A computational study of antibody substitutions against a CipC-like protein

Target, the CipC-like antibiotic response protein from leotiomyceta: MFGWDDAQQSHQEVYGQGGYDNQAKFSHELIGGAAAFEGMKLFEDRQRSEGKPVSHQFAKELLAGFVGGEVDKLAETKGMDAWDAEQAKRKGKQQAENMYDQHYDGMDQYNPNQRDQPNFNY

Starting antibody Fv, numbered sequentially along each chain: VH: QVQLTESGPGLVAPSQSLSITCTVSGFSLTFYDVHWVRQPPGKGLEWLVVIWTDGEAYYNSALKSRLSISKDNSKSQVFLKMNSLQTDDTAMYYCARGDSLDYWGQGTTLTVSS VL: DIELTQSPATLSVTPGDSVSLSCRASQSVKNHLHWYQQKSHESPRLLIKYASQSTSGIPSRFSGSGSGTDFTLSINSVETEDFGMYFCQQGRSDHSTFGGGTKLEIK

A model of the two together, with the target as the first chain:
Amino acid sequence: MFGWDDAQQSHQEVYGQGGYDNQAKFSHELIGGAAAFEGMKLFEDRQRSEGKPVSHQFAKELLAGFVGGEVDKLAETKGMDAWDAEQAKRKGKQQAENMYDQHYDGMDQYNPNQRDQPNFNY
Amino acid sequence: QVQLTESGPGLVAPSQSLSITCTVSGFSLTFYDVHWVRQPPGKGLEWLVVIWTDGEAYYNSALKSRLSISKDNSKSQVFLKMNSLQTDDTAMYYCARGDSLDYWGQGTTLTVSS
Amino acid sequence: DIELTQSPATLSVTPGDSVSLSCRASQSVKNHLHWYQQKSHESPRLLIKYASQSTSGIPSRFSGSGSGTDFTLSINSVETEDFGMYFCQQGRSDHSTFGGGTKLEIK
């Protein structure tokens, strides 16, 4: 399954040193994937510092908020209008939800005490 | 390696239905939209439909009543159906990836003939 | 639907010439305009995305410009492998459309 690999690639292209020099690439998939990866990282940092289980529904709502916020930041720096930002948010939230489902497959709820966070290093 | 591959029936009689499949590899259907585009012999490109990562679809207005699209993310497959085929539906059918159609399949030929 | 009009329909040139191909939209597509090359018996290939962004593996002699409704694809010093069809496509609306194409042929 390439969902995590796609998100990592997008994140490198948007936030990475080579990506910056490799020139302003823009697509709703690129922005969405980069925001999904970064949003997952922010979500995990927050939830693991709290250390408490939450329902999958609640976890996904929090995750979507982080992804949406990250798209908004990228939209300002990339000169995206509201239409472009909304398209990237739709893609990024869907991408993040699928990444969440892949990592937490088989669990009844989000529980940071029962599964390690995803690997965000590359 | 990103790849898209179309497969379909080749030859179909008028008034019947087309079913063609786009099989993708090297990327996830949860990360990229997929489009269908056709090209009649010796003519230009005609956009048919897109299916978004979330499964929503948007169709060419002139063909909407005859088209439907679906996908199976776990099988990496996108399915196009076209009803009530006519001879002028004869064309090469392509699937292509993403906002800017950055990767295309090799196409599959459909001939509609009695 | 947004209509794209490409001109000229055919452009006959000698290798080494520089050329410009036009694409006009019936309403603004902002920068959501992409250019494709199609050689005989091949699938289309993305050349320029979002009006002016280069694509990996595409020679630097290809460039794009424009925004809103008027767009240009430029080929600086045409080479023999450049002959074929060129299409523009808009991705601004949910219902994408292609232009009618420009044939670039040897004089």

All structures and binding effects here are model predictions, and experiments might show something different.

1. The first mutant is heavy-chain p.Tyr32Leu, in CDR-H1, where the tyrosine rests against target Glu29. It comes out behind the starting design in the prediction. Leucine still reaches Glu29, and heavy-chain Thr53 picks up target Gln94, but the loop loses backbone hydrogen bonds from Ser28 to target Asp6 and from Phe31 to target Gln95. The aromatic ring may help hold its neighbors in place.

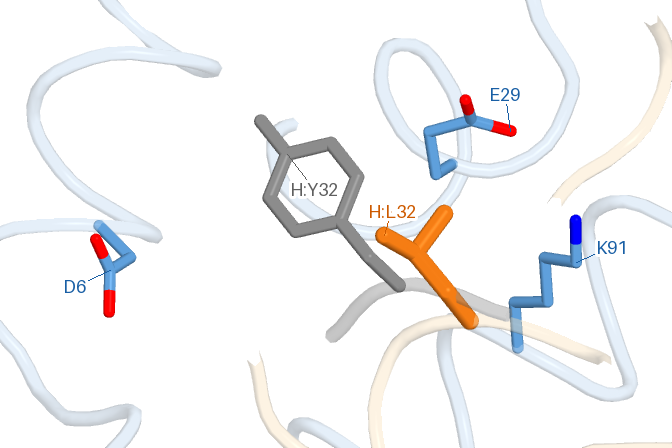
Heavy-chain p.Tyr32Leu beside target Asp6, Glu29 and Lys91, with the old side chain gray, the new one orange and target residues blue. These views use one predicted model apiece and draw its polar contacts as dashes; only those that persist from model to model count as bonds in the text.

2. Heavy-chain p.Phe31Asp replaces the adjacent ring, which contacts target Gly3, Asp6, Ala7, Gln95 and Met99 and hydrogen-bonds to Gln95 through its backbone. Computed binding goes down sharply. No reliable pose emerges, so new contacts cannot be assigned. A short carboxylate probably cannot fill this partly nonpolar site, and it would bring negative charge toward Asp6.

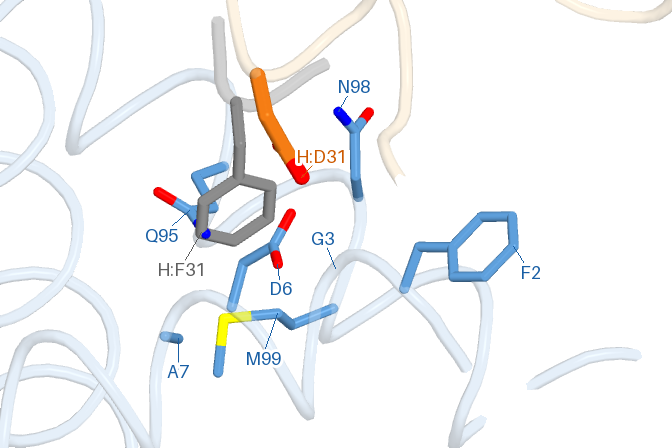
Heavy-chain p.Phe31Asp among target residues including Asp6, Ala7, Gln95 and Met99.

3. Heavy-chain p.Tyr32Ile again exchanges the tyrosine lying on target Glu29. The substitution is predicted to be strongly deleterious, and the placement of the antibody becomes uncertain. Both aliphatic replacements trail tyrosine, suggesting that hydrophobicity alone is insufficient here. Isoleucine branches closer to the backbone than leucine and may be harder for the loop to accommodate.

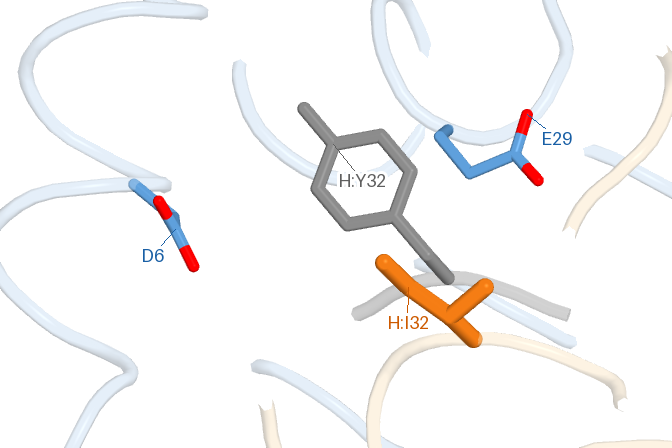
Heavy-chain p.Tyr32Ile with target Asp6 and Glu29.

4. Light-chain p.Arg92Glu reverses the charge of a CDR-L3 residue that forms a salt bridge with target Asp81 and leans on Trp83. This mutant is far inferior to the running best by the score. The model cannot dock it with confidence. A likely cause is that glutamate turns attraction into repulsion at the acidic target patch of Asp81 and Asp84.

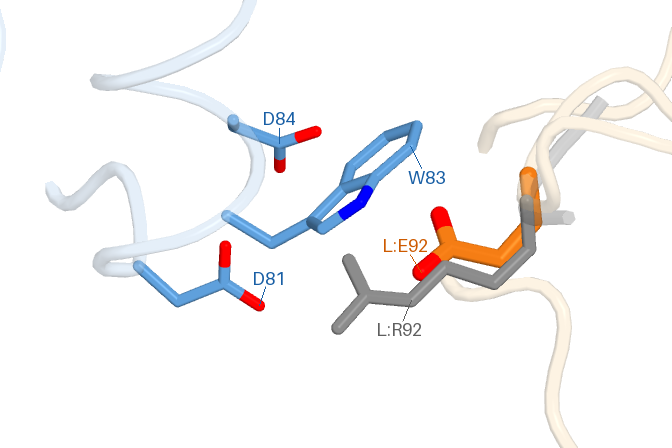
Light-chain p.Arg92Glu near target Asp81, Trp83 and Asp84.

5. Heavy-chain p.Trp52Tyr alters CDR-H2, where the indole lies against target Gln87 and Arg90. The mutant comes out ahead in the prediction and becomes the running best. Tyrosine retains only the Arg90 contact, while heavy-chain Thr53 now meets target Gln94 and heavy-chain Asp54 adds packing against Arg90. The hydrogen bond from heavy-chain Ser28 to target Asp6 is lost. The smaller ring may let CDR-H2 settle against the helix, although these mixed changes do not fully explain the gain.

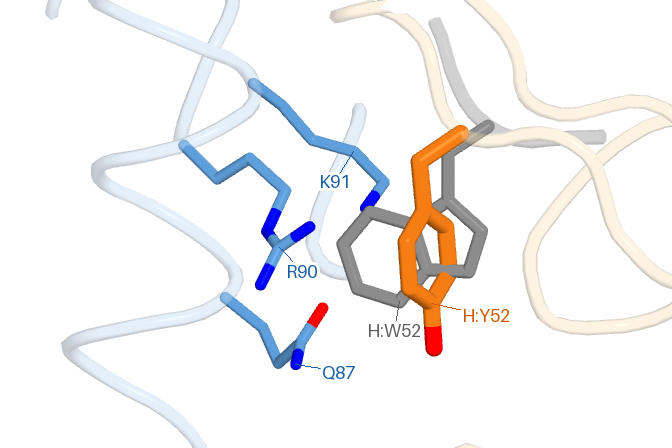
Heavy-chain p.Trp52Tyr facing target Gln87, Arg90 and Lys91.

6. On the Tyr52 background, heavy-chain p.Thr30Gly removes a CDR-H1 side chain from a residue that touches target Gln94 and Asn98 and hydrogen-bonds to the latter. The substitution is predicted to be neutral, and threonine stays. Glycine only grazes Gln94, Gln95 and Asn98. The lost contacts apparently contribute little, perhaps because water can satisfy these polar groups equally well.

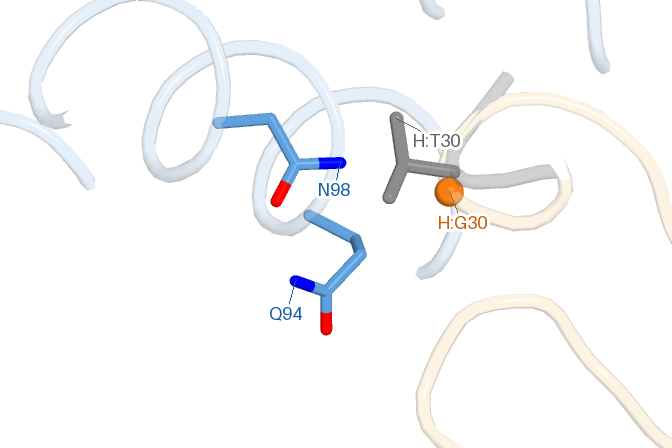
Heavy-chain p.Thr30Gly alongside target Gln94 and Asn98.

7. Light-chain p.Ser93Val changes a CDR-L3 residue that just brushes target Trp83. Computed binding goes down, so serine is kept. Valine makes the same marginal contact, leaving no clear explanation at the interface. A branched, nonpolar side chain may simply suit this loop less well.

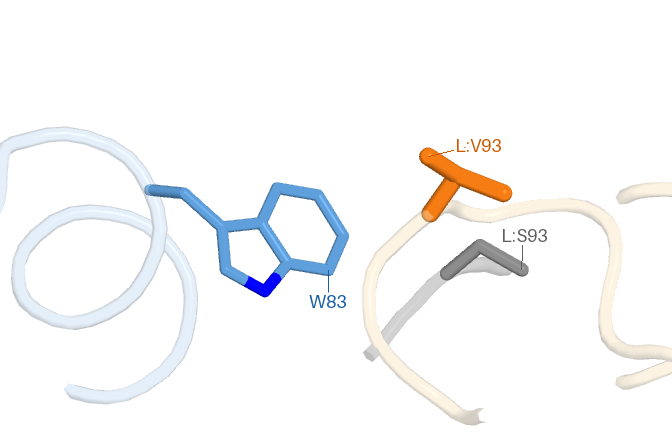
Light-chain p.Ser93Val next to target Trp83.

8. Light-chain p.Asn31Asp puts a negative charge at a CDR-L1 position that has no consistent contact with the target. The mutant is superior by the score and takes over as the running best, carrying Tyr52 with it. Aspartate lies against target Lys25 and forms a salt bridge with it, which plausibly outweighs its proximity to target Asp84. Heavy-chain contacts also shift: Ser28 recovers its bond to target Asp6, and Phe31 trades target Gly3 for Glu29 and Gly33, while CDR-H2 gives up the packing gained in mutant 5.

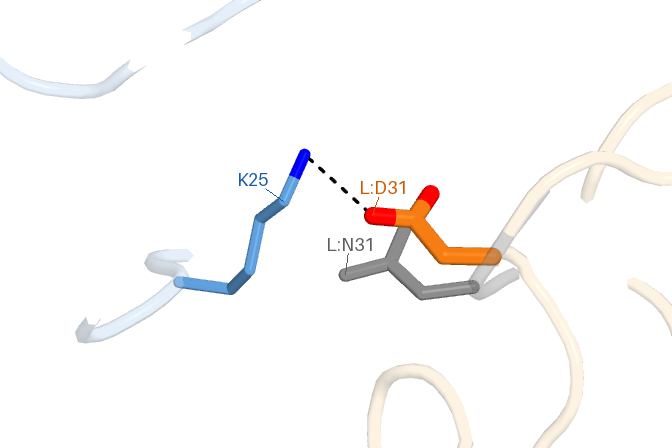
Light-chain p.Asn31Asp and target Lys25.

9. Light-chain p.Arg92Gln makes a neutral residue of the arginine that pairs with target Asp81 and rests on Trp83. In the prediction, it comes out behind the running best. Glutamine loses the salt bridge and scarcely reaches Trp83. A new hydrogen bond from light-chain Asp94 to Trp83 does not compensate, and CDR-H1 loses its backbone bonds to target Asp6 and Gln95. With neutralization costly and reversal costlier still, positive charge appears to matter here.

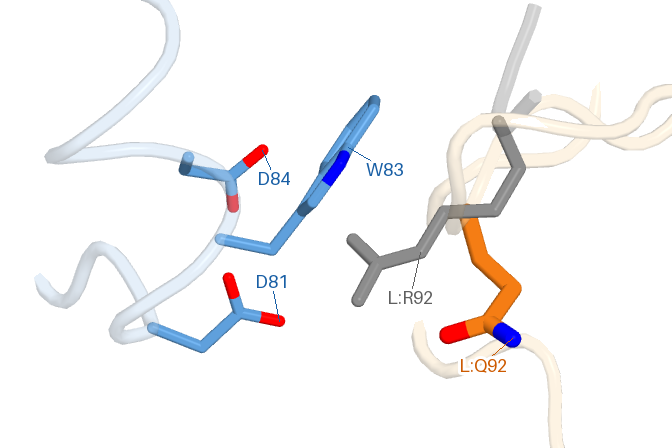
Light-chain p.Arg92Gln with target Asp81, Trp83 and Asp84.

10. Heavy-chain p.Gly98Asp adds a side chain in CDR-H3, where glycine makes only slight contact with target Glu29. Computed binding goes down steeply. The aspartate gains a salt bridge to target Lys91 but also sits close to Glu29, and the same two CDR-H1 backbone bonds disappear. Heavy-chain Asp33 and Asp99 are already near Glu29, so another carboxylate probably concentrates too much negative charge. Losing glycine's compactness and flexibility may add to the cost.

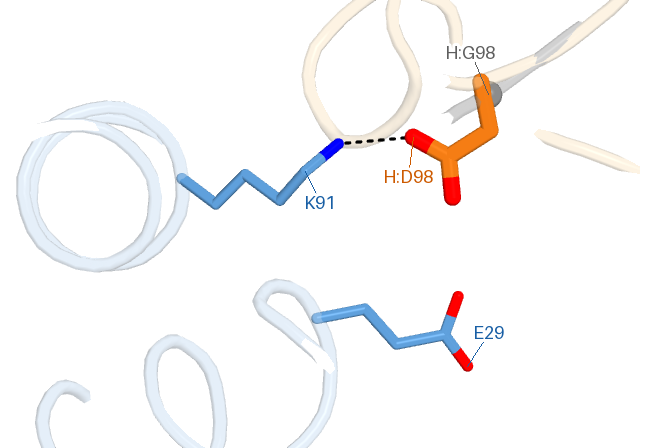
Heavy-chain p.Gly98Asp near target Glu29 and Lys91, with the old binder overlaid on the new pose.

11. Heavy-chain p.Asp54Met replaces the CDR-H2 residue that forms a salt bridge with target Arg90 and touches Gln94. The predicted effect is strongly deleterious. Methionine preserves the Gln94 contact but cannot pair with the arginine. Heavy-chain Thr53 also loses its packing with target Lys91, as does heavy-chain Asp99 with target Ser27 and His28. The charge pair seems to be an anchor for which nonpolar contact is a poor substitute.

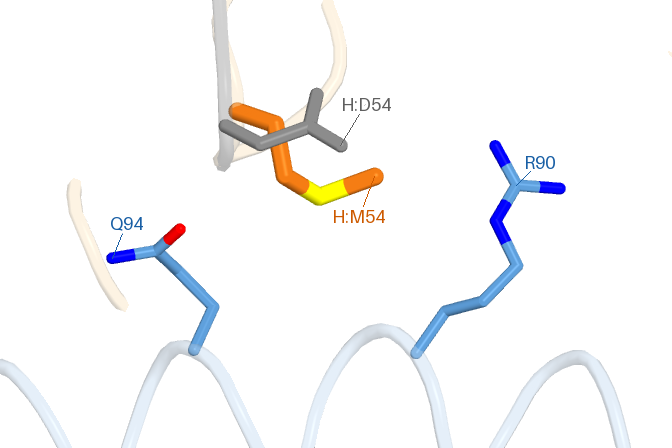
Heavy-chain p.Asp54Met opposite target Arg90 and Gln94.

12. Heavy-chain p.Thr53Leu enlarges the preceding residue, which rests on target Lys91. The substitution is predicted to be beneficial and joins heavy-chain Tyr52 and light-chain Asp31 in the running best. Leucine spans target Lys91, Gln94 and Gln95, probably covering the hydrocarbon portions of these long polar side chains. Heavy-chain Thr30 and Asp33 gain backbone hydrogen bonds to target Asn98 and Glu29, respectively, and heavy-chain Tyr32 reaches target Asp6. Heavy-chain Asp99 loses its packing against target His28.

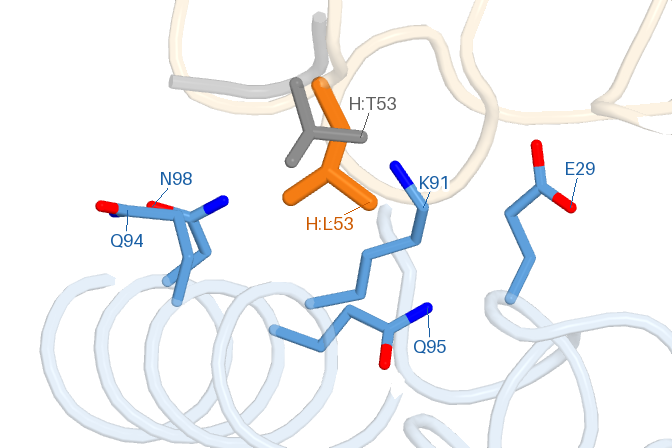
Heavy-chain p.Thr53Leu amid target residues including Lys91, Gln94 and Gln95.

13. Light-chain p.Lys30Asn removes a CDR-L1 charge that forms salt bridges with target Asp81 and Asp84 but also lies near target Lys25. Computed binding is essentially unchanged, and lysine remains. Asparagine hydrogen-bonds to Asp81. That bond, together with relief of the repulsion from Lys25, may offset the lost salt bridges.

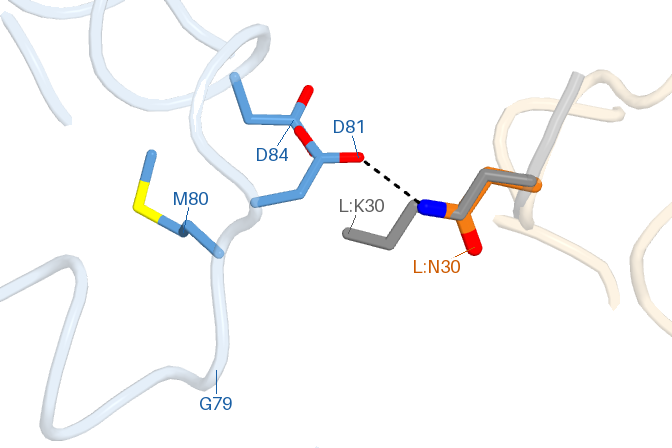
Light-chain p.Lys30Asn by target Gly79, Met80, Asp81 and Asp84.

14. Heavy-chain p.Leu53Ala shortens the side chain lying across target Lys91, Gln94 and Gln95. The mutant comes out far behind the running best in the prediction. Alanine keeps only a glancing contact with Gln94, and the backbone bonds and Tyr32 contact that arrived with leucine vanish, although heavy-chain Thr30 forms a different hydrogen bond to target Asn98. Since leucine surpasses both threonine and alanine, this site seems to reward a nonpolar side chain with enough reach.

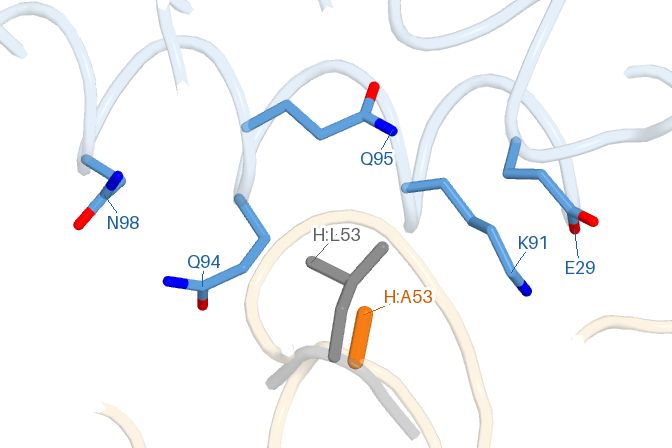
Heavy-chain p.Leu53Ala with target residues including Lys91, Gln94 and Gln95.

The best design overall is mutant 12, carrying heavy-chain p.Trp52Tyr/p.Thr53Leu and light-chain p.Asn31Asp. It is far superior to the starting design by the score, and its interface is modelled with confidence.

Final sequence: VH: QVQLTESGPGLVAPSQSLSITCTVSGFSLTFYDVHWVRQPPGKGLEWLVVIYLDGEAYYNSALKSRLSISKDNSKSQVFLKMNSLQTDDTAMYYCARGDSLDYWGQGTTLTVSS VL: DIELTQSPATLSVTPGDSVSLSCRASQSVKDHLHWYQQKSHESPRLLIKYASQSTSGIPSRFSGSGSGTDFTLSINSVETEDFGMYFCQQGRSDHSTFGGGTKLEIK

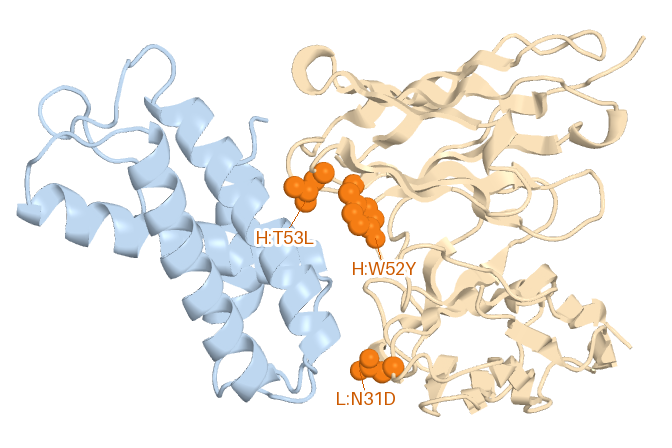
The whole final complex, with the target pale blue, the antibody pale orange and the side chains that differ from the start as orange spheres.

Against this target, the predictions favor nonpolar coverage of its helices combined with well-placed charges. On the heavy chain, that means aromatic Phe31 against target Asp6, Ala7 and Gln95, and Tyr32 against Asp6 and Glu29. In CDR-H2, they favor tyrosine over tryptophan at position 52 and an acid at 54, both facing target Arg90, with leucine at 53 across target Lys91, Gln94 and Gln95. On the light chain, they favor an acid at 31 for target Lys25 and arginine at 92 for target Asp81, Trp83 and Asp84. Heavy-chain position 30 tolerates glycine and light-chain position 30 tolerates asparagine, so not every polar contact is essential.

The predictions argue against aspartate at heavy-chain 31, leucine or isoleucine at heavy-chain 32, alanine at heavy-chain 53 and valine at light-chain 93. They also disfavor giving up the charge at heavy-chain 54 or light-chain 92, or adding an acid at heavy-chain 98 beside target Glu29, even though it forms a new salt bridge.